Target, a BS ykrK family protein from Ligilactobacillus (possibly a single domain of it): MEKINIKKQLDRFASKSLPLWEEFPDLELYMDQLVSLGNRYLNGLLETKITASMVNSYVKKGLMSRPQKKKYNAQHLAELLVISLLKSVYSLDTVKSYNAELLHEFSPKESYNGFANLFNETLKSIANSQLPPTPNTRSLNTLTKYLIINAVIYKLLGENLLDYSLTQTKKL

Starting binder, a 115-residue nanobody: EVQLVESGGGLVQAGESLRLSCAASGSTFEPILMGWYRQPPGKQREGVAAIILDEIIIYAESVKGRFAISKANAKNTVYLQMNSLRPEDTAVYYCKVVVSGRGYWGQGTQVTVSS

This is the structural model for those sequences.
């Protein structure tokens, strides 16, 4: 049977998820460990690898908090994951505006878990061949986050499905 | 539900070694994090060592080179080999396991290092 099982491919993509804050280590990290964890958590979601140069650039541009004595913590890891995902679609200026306008009144943990939960919920909806749930809200903040996260996921999914299609064509 | 059973604590003299173990049981799962944390007398709980995603090992600076974390895959058991113990290592040591966004803690085992 040569039919492509679309649900199986959607399930493979949606089998990935962002860790929640509670899943981060409660240990201080050096740069190499931060980069290794960031790339490990985003494995299968992003093709572009995080580098130490990127992290340094994000700190210099004010997108990430400064480390203390060259050590990074859960907040830095959370910031790195969000920046890396948003950067796949948006300019760094847009990412900076997201942080400044949408997150400034929340704790780093609340902000990250809100992002991660919405991201993971959206992945589950797509895996079930459903449109992502529209939030029942009049909050511009909530709607904007929803739209930004959907744009990232649709871009990543589209790239993943295109790669799959090209692989099947080459086997012919 | 995950249940954690810790063992291996005790009283030792400075320079000696102990090996802590933590067996995770209860349900089929693949832990995202298995680790050791400690609470020194009168201080907040702090991280000691962790294995994340079965691959990445992280140590607190104060124990690096002296402690070694390891895992027995077949039994969901995590170990902490503690060498060259110092009085500053005196604490209640807790095992932590994280599965699907939920963290589980053991009951703690006392480690006391005397001069």
């Amino acid at each position: 049977m040569e039919k492509i099982n679309i649900k199986k491919q959607l399930d493979r993509f949606a089998s990935k998820s962002l860790p929640l804050w509670e899943e981060f280590p409660d240990l201080e990290l050096y740069m190499d460990q931060l980069v290794s964890l960031g790339n490990r958590y985003l494995n299968g979601l992003l093709e572009t690898k995080i580098t130490a140069s990127m992290v340094n650039s994000y700190v210099k541009k004010g997108l990430m908090s400064r480390p203390q004595k060259k050590k990074y913590n859960a907040q830095h890891l959370a910031e790195l994951l969000v920046i890396s995902l948003l950067k796949s679609v948006y300019s760094l200026d847009t990412v900076k505006s997201y942080n400044a306008e949408l997150l400034h009144e929340f704790s780093p943990k609340e902000s990250y878990n809100g992002f991660a939960n919405l991201f993971n919920e959206t992945l589950k909806s797509i895996a079930n061949s459903q449109l992502p749930p529209t939030p029942n809200t009049r909050s511009l903040n909530t709607l904007t986050k929803y739209l930004i996260i959907n744009a990232v996921i649709y871009k990543l999914l589209g790239e993943n499905l295109l790669d799959y299609s090209l692989t099947q064509t080459k086997k012919l | 539900e995950v249940q954690l059973v810790e063992s291996g604590g005790g009283l030792v003299q400075a320079g000696e070694s102990l090996r802590l173990s933590c067996a995770a049981s209860g349900s089929t799962f693949e832990p995202i994090l298995m680790g050791w944390y400690r609470q020194p007398p009168g201080k907040q709980r702090e991280g000691v060592a962790a294995i994340i995603l079965d691959e990445i090992i992280i140590y607190a600076e104060s124990v690096k080179g002296r402690f070694a974390i390891s895992k027995a895959n077949a039994k969901n058991t995590v170990y902490l080999q503690m060498n060259s113990l110092r009085p500053e290592d005196t604490a209640v040591y807790y095992c932590k396991v994280v599965v699907s966004g939920r963290g589980y803690w053991g009951q703690g085992t006392q480690v006391t290092v005397s001069s």

Residues are numbered sequentially along each chain, without an antibody numbering scheme. All structures and binding outcomes here are computed, and none has been measured.

The site comprises target Leu20, the loop from Phe24 to Tyr30, and the helical residues Glu22, Glu23, Gln33, Ser36, Leu37, Arg40 and Tyr41. The binder's CDR2 covers the largely nonpolar surface around target Pro25, Leu27, Leu29 and Leu37, with binder Glu55 forming a salt bridge to target Arg40. CDR1 and CDR3 meet target Glu23, while binder Tyr37 and Lys96 engage target Asp26. Each variant is built on, and compared with, the best design so far, called the baseline.

## Variant 1: position 56

In the model, p.Ile56Leu renders the binder less sticky toward the target. Binder Ile56, in CDR2, rests against target Ser36, Leu37 and Arg40, whereas the leucine variant yields no reliable bound arrangement. The two side chains share size and hydrophobicity, so the position of the branch probably matters against this helix. Ile56 stays.

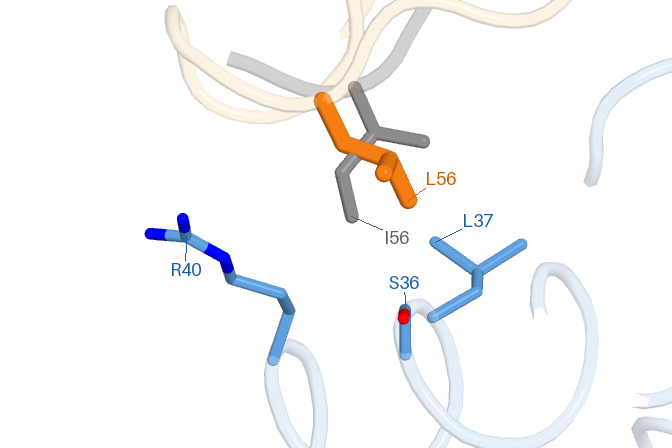
Binder p.Ile56Leu beside target Ser36, Leu37 and Arg40, with the old side chain in gray, the new one in orange and target residues in blue. In every panel, a dashed line is a polar contact in that particular model; some don't hold up in repeat predictions, and the text doesn't count them.

## Variant 2: position 96

For p.Lys96Ser, predicted binding to the target is lower. Binder Lys96, at the base of CDR3, forms a salt bridge with target Asp26; with serine, the binder cannot be placed with confidence. A short, neutral side chain presumably lacks the reach and charge to complement this acidic stretch. Lysine is retained.

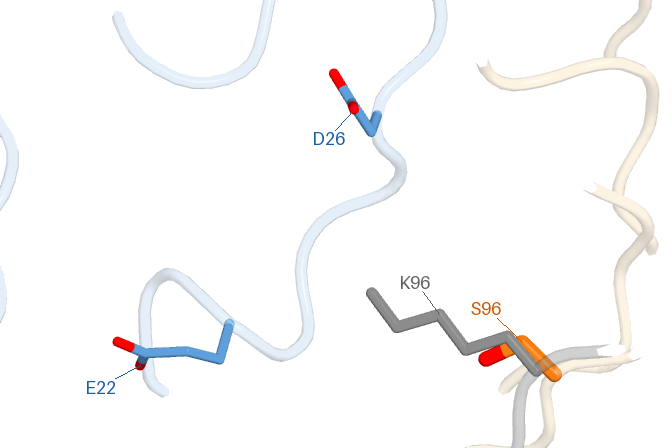
Binder p.Lys96Ser with target Glu22 and Asp26.

## Variant 3: position 52

With p.Ile52Val, the binder is predicted to outperform the baseline. In CDR2, Ile52 touches target Pro25, Leu37 and Tyr41. Valine keeps the proline and leucine contacts, and the backbone of neighboring binder Leu53 gains a hydrogen bond to target Arg40. Removing one carbon while preserving a branched, nonpolar shape may let the loop settle more comfortably. This variant becomes the baseline.

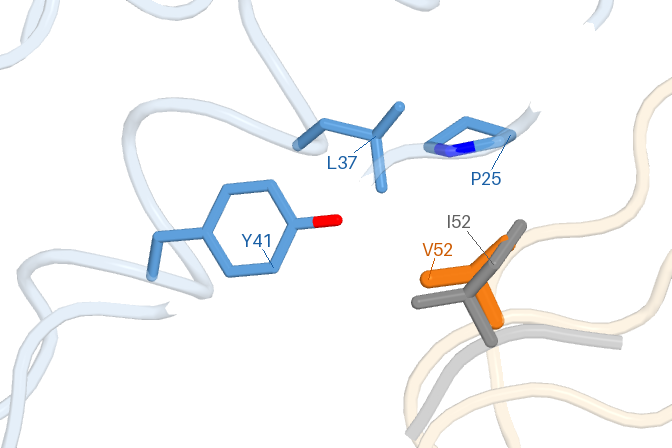
Binder p.Ile52Val with target Pro25, Leu37 and Tyr41.

## Variant 4: position 32

Under p.Ile32Phe, interaction with the target is expected to be disfavored. Binder Ile32, in CDR1, lies against target Glu23. Phenylalanine extends that contact to target Pro19 and Tyr41, but the backbone hydrogen bond from binder Gly101 to Glu23 disappears. The ring may be too bulky beside the glutamate, despite covering more surface. The mutation is dropped.

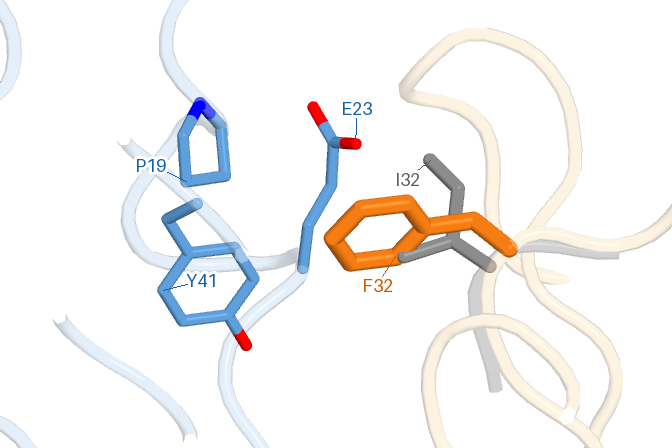
Binder p.Ile32Phe with target Pro19, Glu23 and Tyr41.

## Variant 5: position 101

When p.Gly101Ser is introduced, modelled binding holds steady. Binder Gly101, in CDR3, hydrogen-bonds to target Glu23 through its backbone. Serine also hydrogen-bonds to Glu23 and lies against both it and target Leu20. A small polar side chain appears to fit without adding a net benefit, and the baseline keeps glycine.

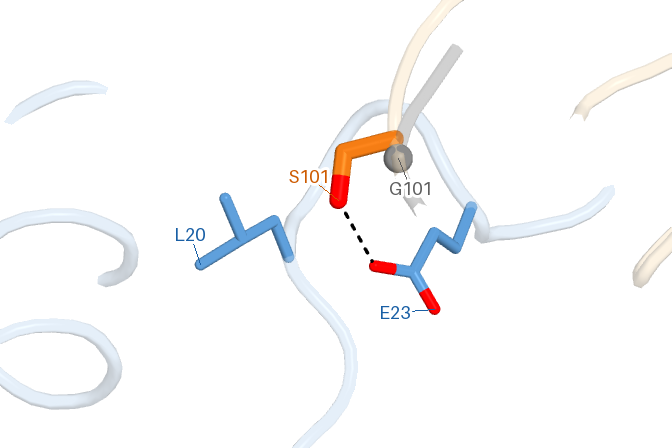
Binder p.Gly101Ser with target Leu20 and Glu23.

## Variant 6: position 58

In the computed complex, the p.Ile58Gln variant binds far less favorably than the baseline. Binder Ile58, in CDR2, sits on target Pro25, Leu27 and Leu29, and glutamine leaves the binder without a dependable placement. These nonpolar side chains offer an amide no hydrogen-bonding partner, which probably makes it costly to bury. Isoleucine remains.

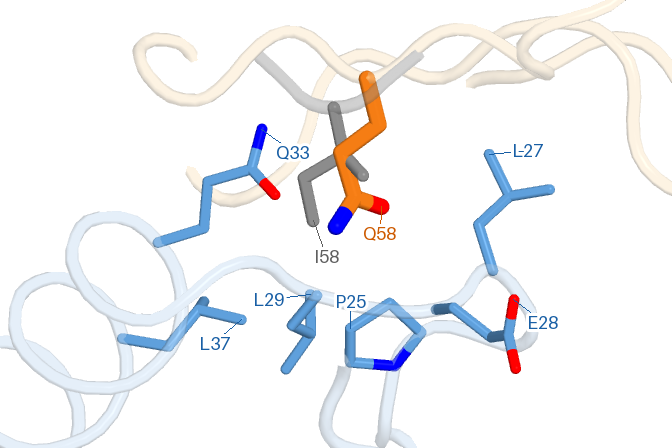
Binder p.Ile58Gln near target Pro25, Leu27, Leu29 and Leu37.

## Variant 7: positions 32 and 53

The pair p.Ile32Gln/p.Leu53Val makes the binder stickier toward the target in the prediction. Binder Gln32 touches target Glu23 as isoleucine did, and Val53, in CDR2, keeps leucine's contacts with target Arg40 and Tyr41. The backbone hydrogen bonds from binder positions 53 and 101 are lost, so neither seems indispensable. The salt bridge from binder Lys96 to target Asp26, seen in the starting design, reappears.

Glutamine may suit a charged neighbor, and valine may fit the helix more compactly, but neither mutation is tested alone and neither can be credited. Both enter the baseline.

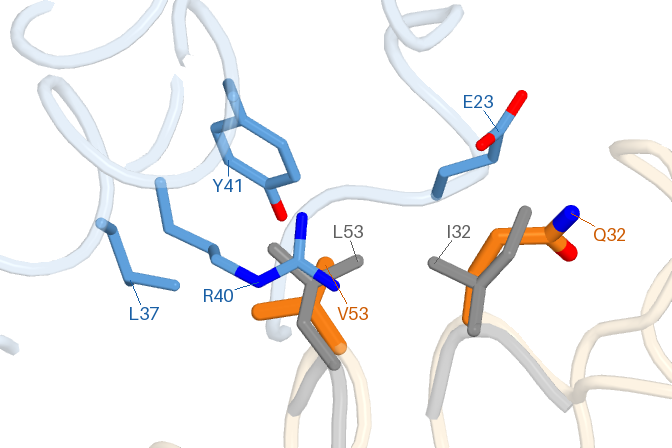
Binder p.Ile32Gln/p.Leu53Val with target Glu23, Leu37, Arg40 and Tyr41.

## Variant 8: positions 57 and 58

For p.Ile57Asn/p.Ile58Phe, computed binding is much lower. In the baseline CDR2, Ile57 only grazes target Gln33, while Ile58 covers target Pro25, Leu27 and Leu29. The variant has no well-defined bound position. Phenylalanine may overfill this patch, or asparagine may disturb the loop's shape; the two effects cannot be separated. Neither mutation is kept.

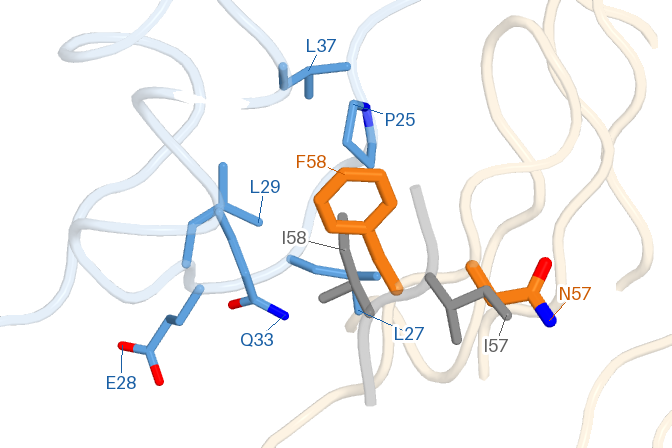
Binder p.Ile57Asn/p.Ile58Phe near target Pro25, Leu27, Leu29 and Gln33.

## Variant 9: position 58

Carrying p.Ile58Leu, the binder underperforms the baseline in the model. Leucine preserves isoleucine's contacts with target Pro25, Leu27 and Leu29 and also reaches target Gln33. Its aliphatic chemistry matches the patch, and the contacts do not explain the decline. The baseline is unchanged.

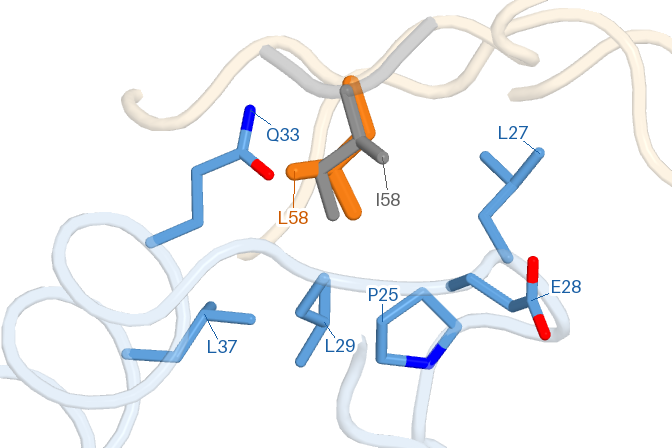
Binder p.Ile58Leu with target Pro25, Leu27, Leu29 and Gln33.

## Variant 10: position 55

Under p.Glu55Trp, the predicted interaction is strongly disfavored. Binder Glu55, in CDR2, pairs with target Arg40, whereas tryptophan makes no persistent contact with the target. An aromatic ring can stack against arginine, but no such arrangement emerges here. Loss of the charge pair is the likely cause, and glutamate stays.

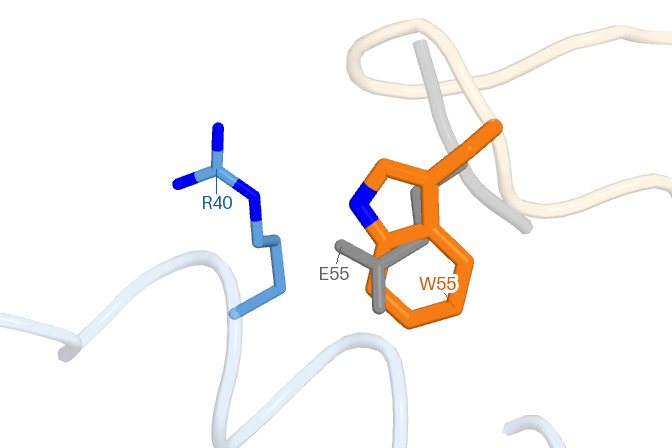
Binder p.Glu55Trp with target Arg40.

## Variant 11: position 52

When p.Val52Thr is introduced, predicted binding declines sharply. Binder Val52 nestles against target Pro25 and Leu37; with threonine, no trustworthy complex is obtained. Threonine has nearly the shape of valine but replaces a methyl group with a hydroxyl. Together with variant 3, this suggests that the position needs a side chain that is nonpolar as well as compact. Valine is retained.

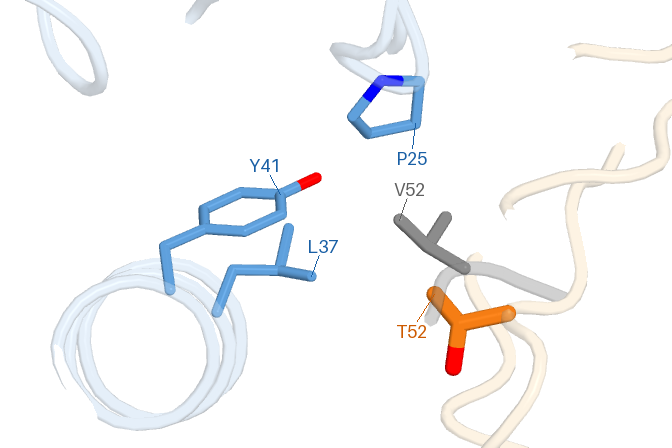
Binder p.Val52Thr with target Pro25, Leu37 and Tyr41.

## Variant 12: position 98

In the modelled complex, the p.Val98Ala variant binds more favorably than the baseline. Both valine and alanine at this CDR3 position touch target Glu23. Elsewhere, binder Tyr37, in the framework, gains a hydrogen bond to the backbone of target Asp26. The smaller side chain may relieve crowding and allow the framework to meet the target loop at a better angle. Ala98 is carried forward.

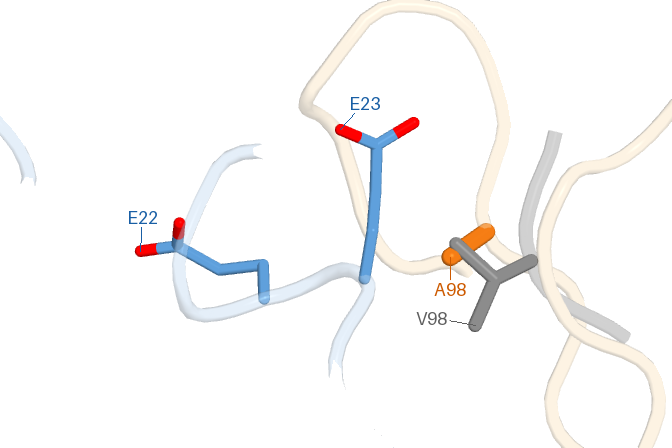
Binder p.Val98Ala with target Glu22 and Glu23.

## Variant 13: position 58

On the baseline that now includes Ala98, p.Ile58Leu leaves the binder no more or less sticky in the prediction. As in variant 9, leucine keeps target Pro25, Leu27 and Leu29 and adds Gln33. The same contacts accompanied a decline there, so any penalty for leucine may depend on the rest of the binder. Ile58 stays.

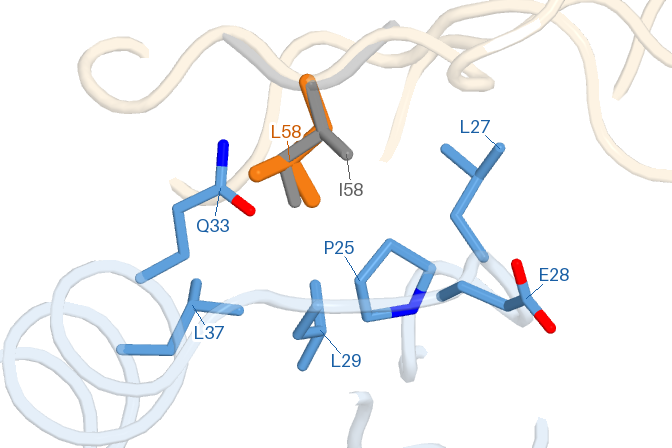
Binder p.Ile58Leu with target Pro25, Leu27, Leu29 and Gln33.

## Variant 14: positions 56 and 58

For p.Ile56Val/p.Ile58Leu, modelled binding is lower. Binder Ile56 touches target Ser36 and Leu37 in the baseline, while valine touches Leu37 and Arg40. Binder Leu58 again adds target Gln33, and binder Glu55 gains packing against Arg40. Because p.Ile58Leu alone is neutral on this baseline, the decline points to Val56, alone or in combination, perhaps because it no longer reaches Ser36. Both mutations are discarded.

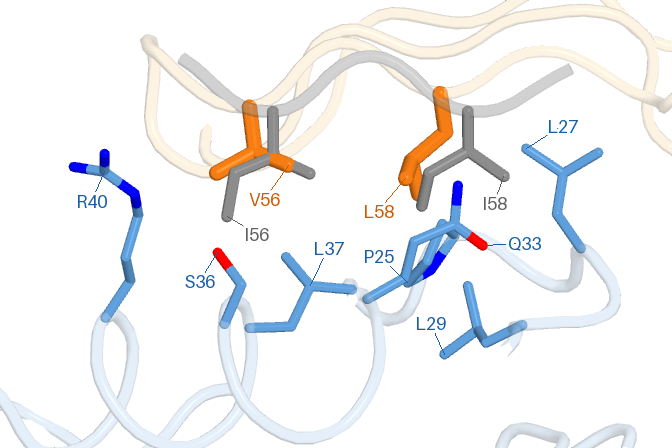
Binder p.Ile56Val/p.Ile58Leu with target Pro25, Leu27, Leu29, Gln33, Ser36, Leu37 and Arg40.

## Variant 15: position 100

With p.Ser100Arg, the binder is expected to perform like the baseline. Serine and arginine at this CDR3 position both merely brush target Glu23. No salt bridge forms despite the opposite charges, suggesting that the side chain lies too far toward the edge of the interface to contribute. Serine remains.

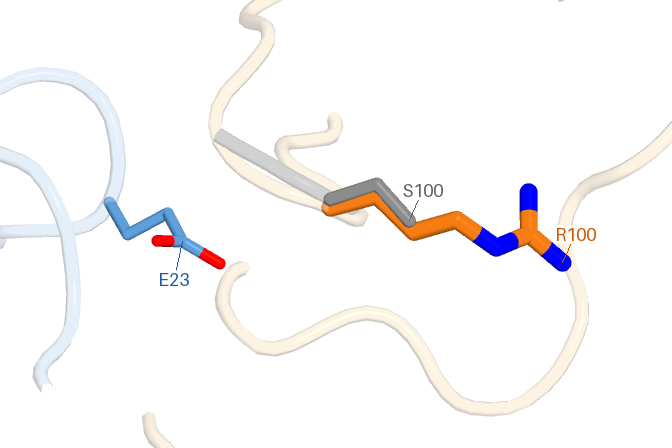
Binder p.Ser100Arg with target Glu23.

## Variant 16: positions 58 and 102

Under p.Ile58Leu/p.Arg102Thr, the computed interaction is essentially unaffected. Binder Leu58 once more adds target Gln33 to isoleucine's contacts, while binder Ile56 loses touch with target Ser36. Neither arginine nor threonine at CDR3 position 102 engages the target consistently, which fits the neutral result. It also shows that losing the Ser36 contact need not be costly, so that loss alone is unlikely to explain variant 14. Neither mutation is adopted.

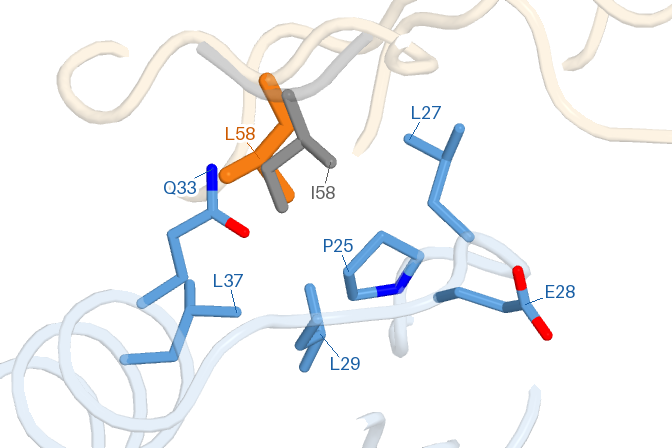
Binder p.Ile58Leu with target Pro25, Leu27, Leu29 and Gln33.

## Resulting design

The best design is variant 12, which carries p.Ile32Gln/p.Ile52Val/p.Leu53Val/p.Val98Ala: EVQLVESGGGLVQAGESLRLSCAASGSTFEPQLMGWYRQPPGKQREGVAAIVVDEIIIYAESVKGRFAISKANAKNTVYLQMNSLRPEDTAVYYCKVAVSGRGYWGQGTQVTVSS

It is predicted to bind far better than the starting nanobody, with a confidently modelled interface. Some finer contacts vary between models. In the final one, binder Val52 also touches target Tyr41, binder Gly101 again hydrogen-bonds to target Glu23, and binder Lys96 hydrogen-bonds to the backbone of target Glu22 instead of pairing with Asp26.

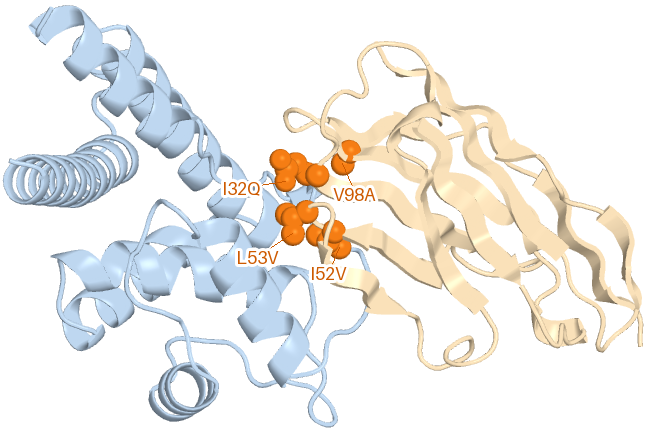
The final complex, with the target in pale blue, the binder in pale orange and side chains that differ from the start as orange spheres.

## What the target wants from a binder

The predictions favor an aliphatic CDR2 face over target Pro25, Leu27, Leu29 and Leu37. Valine does best at binder position 52 and isoleucine at 56, where leucine, and probably valine, fit less well. Position 58 favors isoleucine, with leucine at best its equal. Polar replacements at 52 or 58 bring some of the largest predicted losses.

Around this core, the models favor an acidic residue at binder position 55 facing target Arg40, and a long, basic residue at 96 near target Glu22 and Asp26. Binder Tyr37 and Glu61 hydrogen-bond to the target's Asp26 backbone and Tyr30, respectively, though neither is varied. Beside target Glu23, alanine is preferred to valine at binder position 98, and Gln32 is supported only in combination with Val53. The changes tried at positions 100 to 102 make little difference.

The predictions argue against polar groups in the nonpolar core, against removing the charges at binder positions 55 and 96, and against adding bulk simply to touch more of the target. Every variant with a new aromatic ring is predicted to bind less well, while each gain includes a shortened aliphatic side chain.